# Editing a minibinder against a NUDIX domain protein

The surface covered by this binder spans strands, neighbouring loops and an acidic stretch of helix on a NUDIX domain-containing protein from Candidatus Saccharibacteria. Every structure and binding effect described here was predicted by computation, and none was measured.

Target sequence: MKPEIESSFIYNKQKILANWYTVTTKSRIPDLPWQQVYAIGNLNGQVPLITSLTCEKEFNLPGGRTEPGETIEQTIAREMIEECNMRVIEWQPLGYQHLTEPDGKQIFQFRVYAKLEKIGKFVNDPGGGVIKNTMVDLSQVNPLIKYGEIGERMVKLAKKYFTDERSCLEK

Starting binder, 78 residues: MSLYNKKVKVMNVEELKKEAEKLKKELEKSPLYQEVKDHIKRLLKEAQESDDKKKIRRVVKSSHKQLTNPYQFKGFKK

Structure prediction before any mutation:
């Protein structure tokens, strides 16, 4: 299968290949070794971004490493509780990034849209000083996460779920 | 809670300091930028020196997340 986006970036003087594959139907998700899952989340029209104690200057999508036996859904549900204090009430696939390091190591990172609800009151620092949340409009996600063309594609794919949610709320 | 975070939650101060040393060694092997590695080592050292269990745990958890998700938090210079 040919990637929709073929790209690369330099990370610590090494060229990392980064390919994007759009997958918007759950039954079409390939059986690949998903090492990580990240979300464009929607809490009442706003998107949680995270920063961490060891990397305070970078905004990123919430998510992380899969654990043994976890599905994509289980991974993102666990990570959203842990990093954002939010429950996933529904999710849809967006696609995945396939990274290849110079030595041939491959990393498969899945991306989802996630409709969210708060667990109690909003908590800016649910990790007790480890992970901080910042709620932003969808239009601010790409300028902040700086994922380039792949980030633009992810946000474009997710946008319809924000439009449908807004339309429903407004009637 | 992640398996790693559950493991770290029940560690005492001495176990957390030992885990911090383990993470420093793993940082040396990691593809992270040297400036990022140095920053994390400094945070780990400061936390260990505090003898504050909660503070050491926080830095250990954040360091581990960054080591196991290197392309999520890249530490790019702007």

Each mutant was compared with the parent, meaning the best design up to that point. Residues are the binder's unless marked as the target's.

## Y33F+L43M

With Y33F+L43M, predicted binding came out weaker than for the parent. Loop residue 33 still lay against target Y11 and N12 without its hydroxyl, while M43 in helix 3 added target L53 to its contact with T54. Losses elsewhere, including F76's contact with target Y11, may have mattered more.

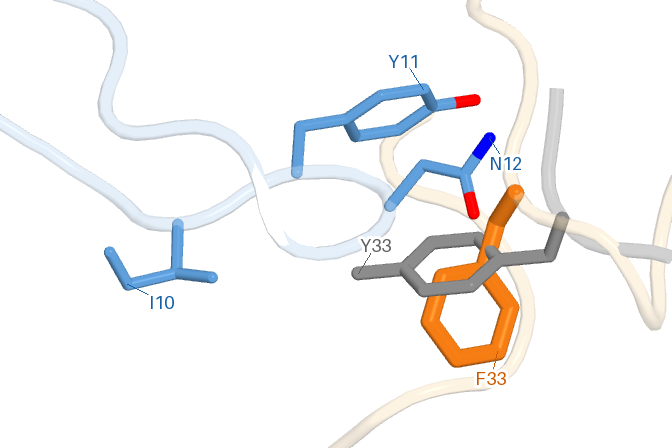
Y33F beside target I10, Y11 and N12, with the old side chain gray, the new one orange and target residues blue. These views use one predicted model apiece and draw its polar contacts as dashes; the description keeps to bonds found in a majority of the models.

## L3I+N5K

Given L3I+N5K, the binder was expected to be an essentially unchanged partner. In helix 1, I3 preserved leucine's contacts with target E67. K5 turned a glancing contact with target E82 into a salt bridge, with no evident net benefit.

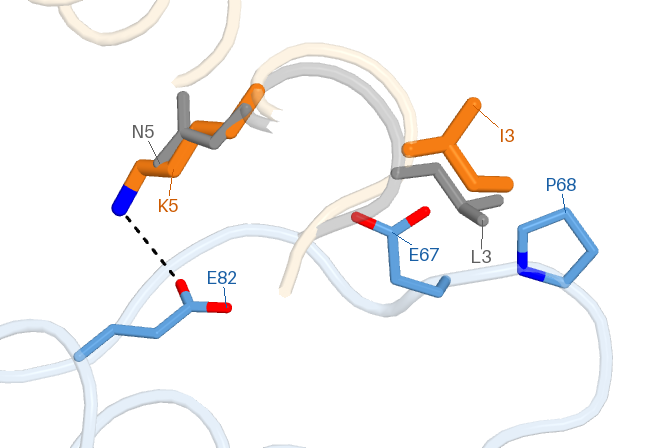
L3I+N5K near target E67, P68 and E82.

## N5Q+Y71K

Against the parent, N5Q+Y71K lost heavily on predicted affinity, and no reliable pose emerged. N5 had only grazed the target, whereas loop residue Y71 had rested on target F9, Y11, I16, L99 and I107 and hydrogen-bonded to E101. A flexible, charged lysine probably suited that largely nonpolar patch poorly.

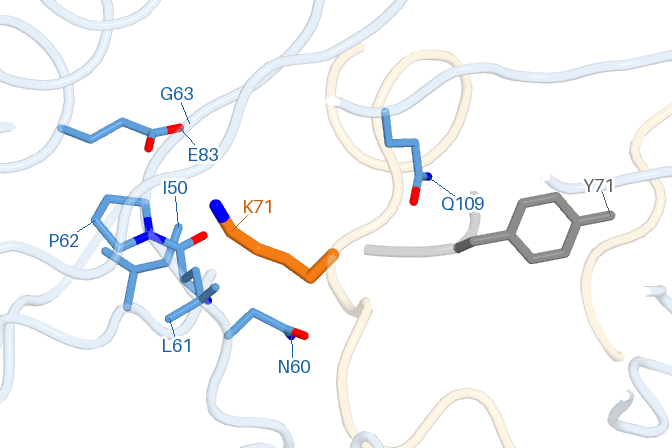
Y71K laid onto the parent's pose, near target N60, E83 and Q109.

## R58P+K78Y

The R58P+K78Y mutant was judged far worse in predicted binding and could not be placed with confidence. R58 had contacted target G128 and V130, while terminal K78 merely brushed target K146. Proline removed arginine's hydrogen-bonding groups and may also have distorted helix 4.

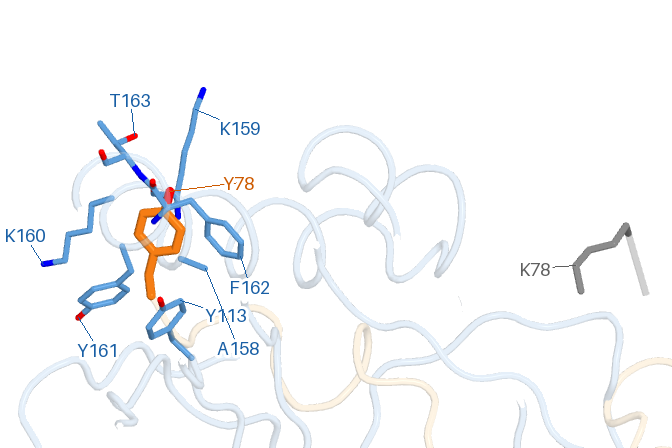
K78Y laid onto the parent's pose, near target Y113, Y161 and F162.

## S2E+N5R

Under S2E+N5R, computed affinity went down sharply, and the pose shifted. Position 2, near the chain's start, lost its backbone hydrogen bond to target E82. R5 formed a salt bridge with target E67 but also approached target R78, so repulsion among these mixed charges may have contributed.

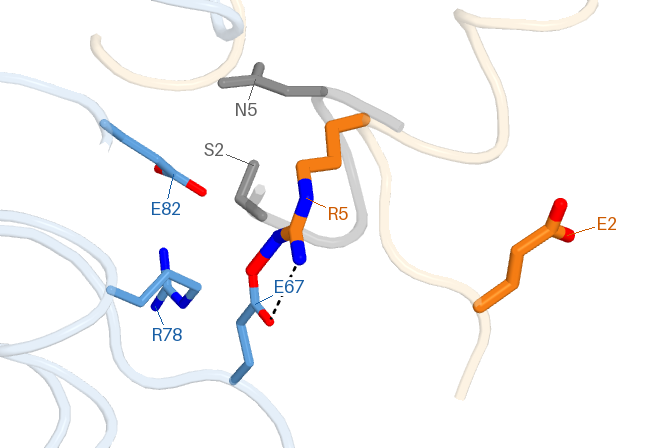
S2E+N5R near target E67, R78 and E82.

## P31N+Q72R

With P31N+Q72R, modelled binding came out stronger, and this mutant became the parent. Both edits lay in loops. N31 retained proline's contacts and added a hydrogen bond to target Q14. R72 gave up glutamine's hydrogen bond to target Y38 but reached target I50, the G63 backbone and E83, where it formed a salt bridge. Arginine's length and charge plausibly suited this site, although either edit could have driven the gain.

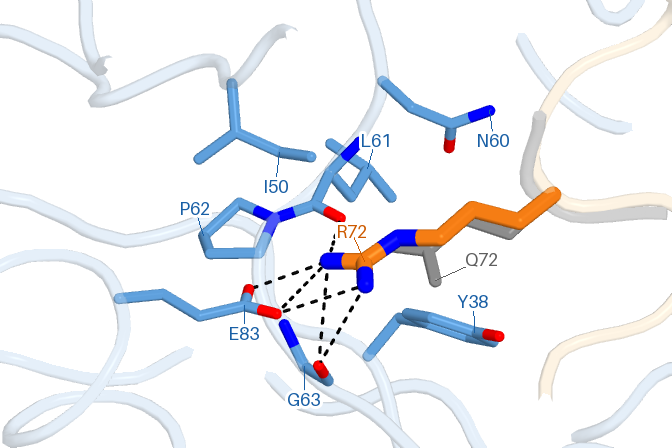
Q72R among target Y38, I50, N60, G63 and E83.

## Y4K+R58V

Y4K+R58V was predicted to make the binder a looser partner. In helix 1, Y4 had skimmed target E67, and K4 found no stable contact; neighbouring L3 also let go of E67. V58 still touched target G129 and V130, but its nonpolar side chain could not replace arginine's hydrogen bond to the target G128 backbone.

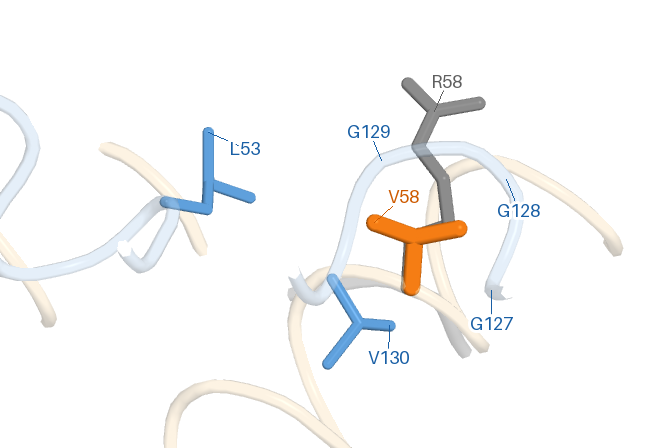
R58V beside target G128, G129 and V130.

## T68D+Y71I

Against the parent, T68D+Y71I lost by a wide margin on computed affinity. D68 in helix 4 added a salt bridge to its contact with target R65. However, I71 held only target F9 and L99 from tyrosine's broad footprint, and the binder moved. Hydrophobicity alone seemed a poor substitute for the ring and its hydroxyl.

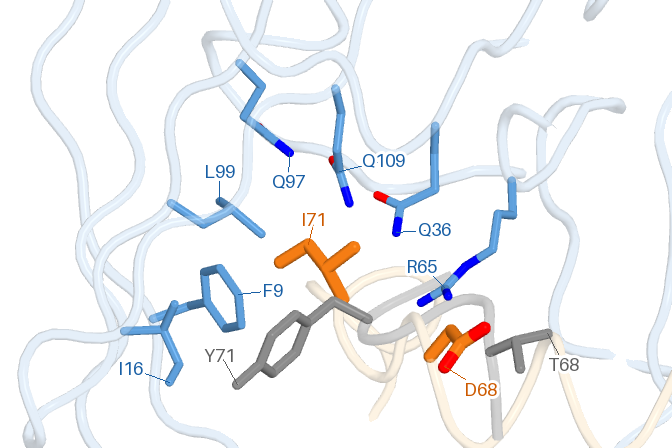
T68D+Y71I near target F9, I16, R65 and L99.

## S62T+Y71E

The predicted binding of S62T+Y71E was judged much worse, with no trustworthy pose. S62 in helix 4 had hydrogen-bonded to target T54, something threonine could in principle also do. The likelier problem was glutamate, which replaced an aromatic ring with negative charge at a nonpolar patch bordered by target E101.

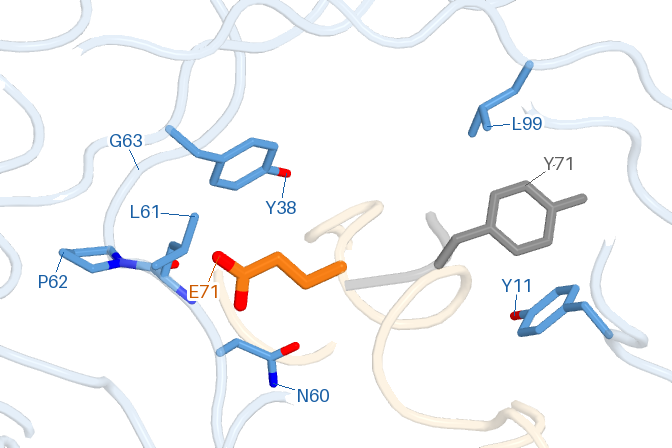
Y71E near target Y11, Y38, N60 and L99.

## Y71M+F73H

Under Y71M+F73H, predicted affinity fell steeply and the binder changed position. M71 kept target Y11 and I16 but lost the rest of tyrosine's patch. Loop residue F73 had lain against target I50, S52, C55, E58 and N60; the smaller, more polar histidine touched only target N60 and Y147. Both losses of packing probably counted.

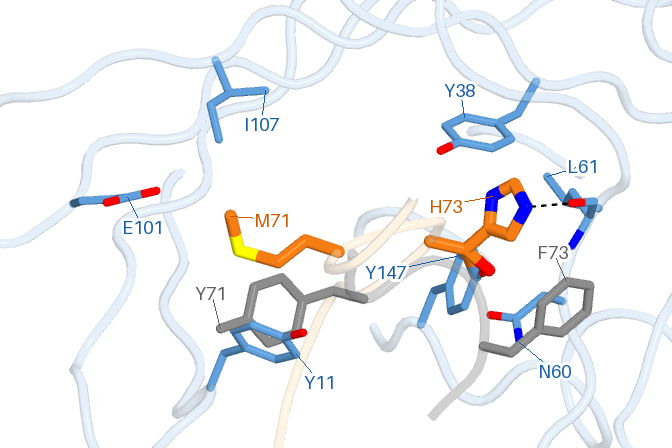
Y71M+F73H near target Y11, N60, E101 and Y147, with the parent laid onto the new pose.

## V59L+F73W

With V59L+F73W, computed binding came out far weaker. Leucine lost the contact that V59 in helix 4 had made with target L53. W73 gained target T51 but left C55 and N60, while I40 and L43 released target T54. The larger side chains may have disturbed the fit around this target loop.

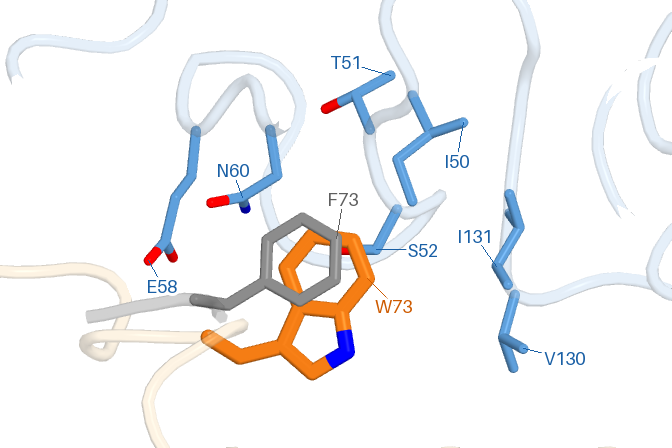
W73 of the F73W edit near target I50, T51, S52 and E58.

## S62A+R72M

With S62A+R72M built in, the binder was modelled as about as tight a partner as the parent. A62 stayed against target L53 but lost serine's hydrogen bonds to T54. M72 kept its contact with target Y38 and backbone bond to N60, without the salt bridge to E83. New hydrogen bonds from H39, K65 and P70 may have compensated, so that bridge appeared dispensable here.

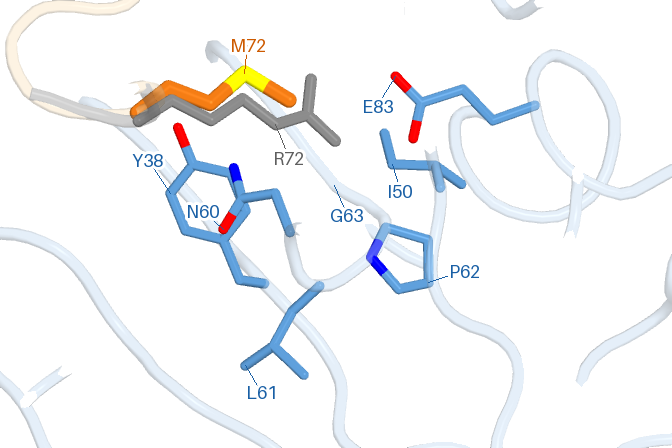
R72M among target Y38, N60, G63 and E83.

## S62A+K74Q

Against the parent, which still carried R72, S62A+K74Q won on predicted affinity and became the new parent. A62 again kept only target L53, and H39 again bonded to that residue's backbone. Loop residue 74 traded a backbone hydrogen bond to target E58 for packing on target F9 and Y147. Neutral glutamine may have suited these aromatic neighbours better than lysine, but neither edit was tested alone.

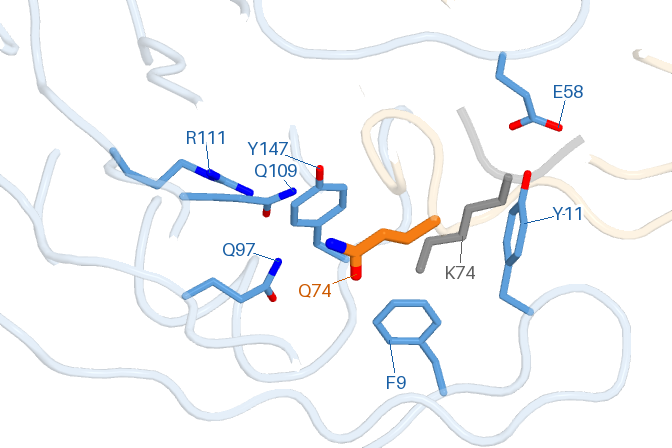
K74Q near target F9, E58 and Y147.

## L43W+V59W

The L43W+V59W mutant was judged far worse in modelled binding. L43 had rested on target L53, which V59 grazed. Both tryptophans instead met target V130, with W43 also touching T54. I40, A62 and Q66 lost contacts with target L53 or T54, suggesting that the bulky rings crowded this region.

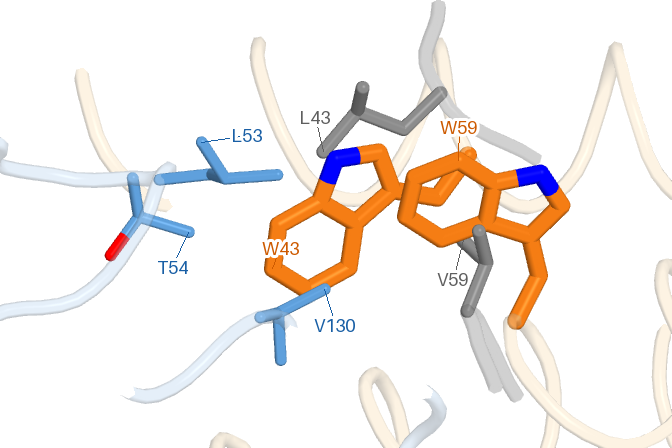
L43W+V59W around target L53, T54 and V130.

## R58T+Y71D

Under R58T+Y71D, expected affinity dropped greatly, with a shift in pose. Short T58 lost arginine's hydrogen bond to the target V130 backbone. D71 abandoned the nonpolar patch and hydrogen-bonded to target N60, close to the like charge of target E58. Lost packing and repulsion were both plausible costs.

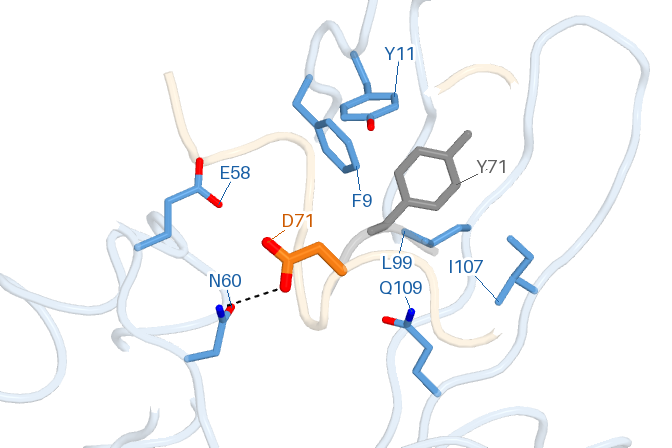
Y71D near target F9, Y11, E58 and N60.

## L43F+F76M

With L43F+F76M, predicted binding came out weaker. F43 touched target T54 as well as L53, but H39 and A62 lost their contacts with target L53. In the final loop, F76 had covered target C55 and E58, whereas M76 hardly reached E58. Crowding at 43 or the missing ring at 76 could have been responsible.

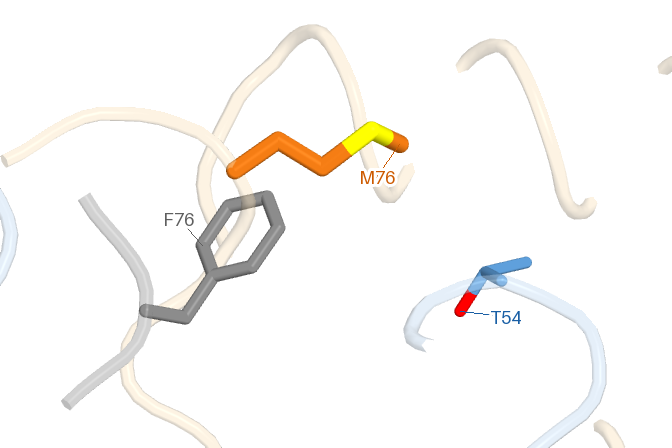
F76M with target T54, the parent laid onto the new pose.

## M1S+Y71V

M1S+Y71V was predicted to leave the target with a far looser partner. The first residue made only marginal contacts before and after. Small V71 lost the whole tyrosine patch and merely brushed target N60 in a shifted pose, again pointing to the value of a large ring there.

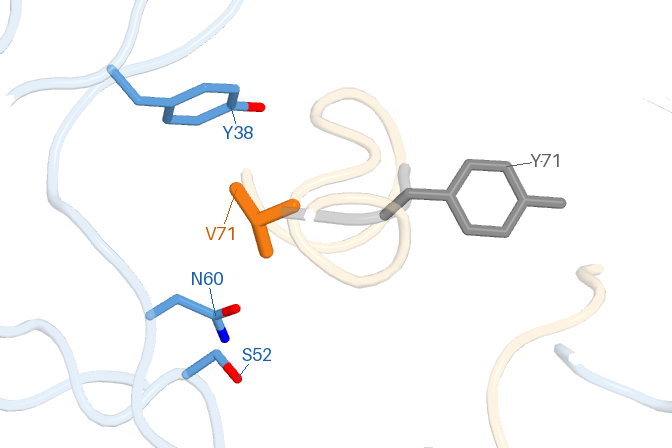
Y71V near target Y38, S52 and N60, with the parent laid onto the new pose.

## Q66T+T68V

Against the parent, Q66T+T68V roughly tied on computed affinity and was not kept. In helix 4, T66 preserved glutamine's hydrogen bond to target T54 but not its packing. Position 68 exchanged a backbone hydrogen bond to target R65 for packing against it. These modest trades appeared to be tolerated.

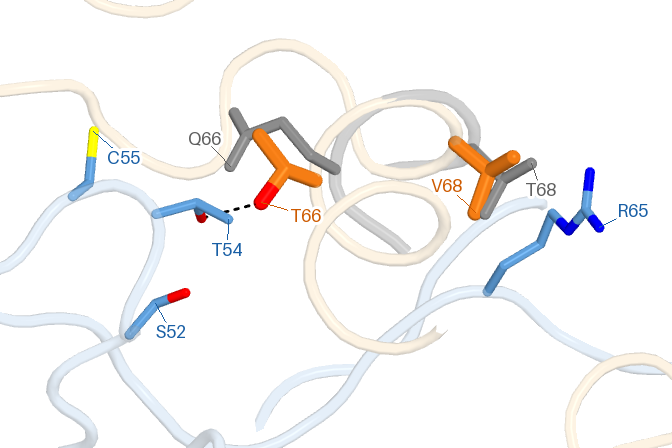
Q66T+T68V near target T54 and R65.

## The final design

The best design carried P31N+S62A+Q72R+K74Q. Its predicted binding was far better than the starting binder's, and its interface was modelled with confidence.

Final sequence: MSLYNKKVKVMNVEELKKEAEKLKKELEKSNLYQEVKDHIKRLLKEAQESDDKKKIRRVVKASHKQLTNPYRFQGFKK

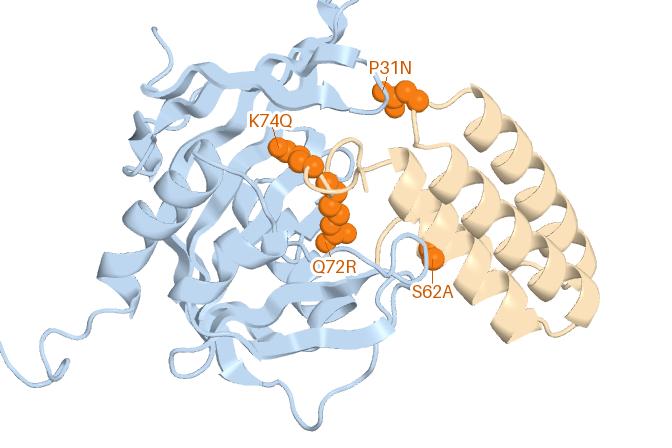
The final complex, with the target pale blue, the binder pale orange and side chains that differ from the start as orange spheres.

## What this target wants from a binder

The predictions favored an interface centred on binder loop 71–76. Y71 covered target F9, Y11, I16, L99 and I107 while hydrogen-bonding to E101. Every mutant replacing it fared far worse, although each carried a second edit. Phenylalanine was favored at 73 and 76, against the target surface around C55 and E58.

The gains came with asparagine at 31, reaching target Q14, arginine at 72, reaching target E83, and the pairing of alanine at 62 with glutamine at 74. Methionine at 72 was also tolerated alongside A62. Elsewhere, the models favored modest nonpolar side chains at 43 and 59 beside target L53, and arginine at 58 to hydrogen-bond with the target's glycine-rich loop.

The predictions argued against charged or aliphatic replacements at 71, extra bulk around target L53 and T54, and proline within helix 4. New salt bridges from positions 5 and 68 never accompanied a predicted gain, so preserving the aromatic packing looked more valuable than adding charge pairs there.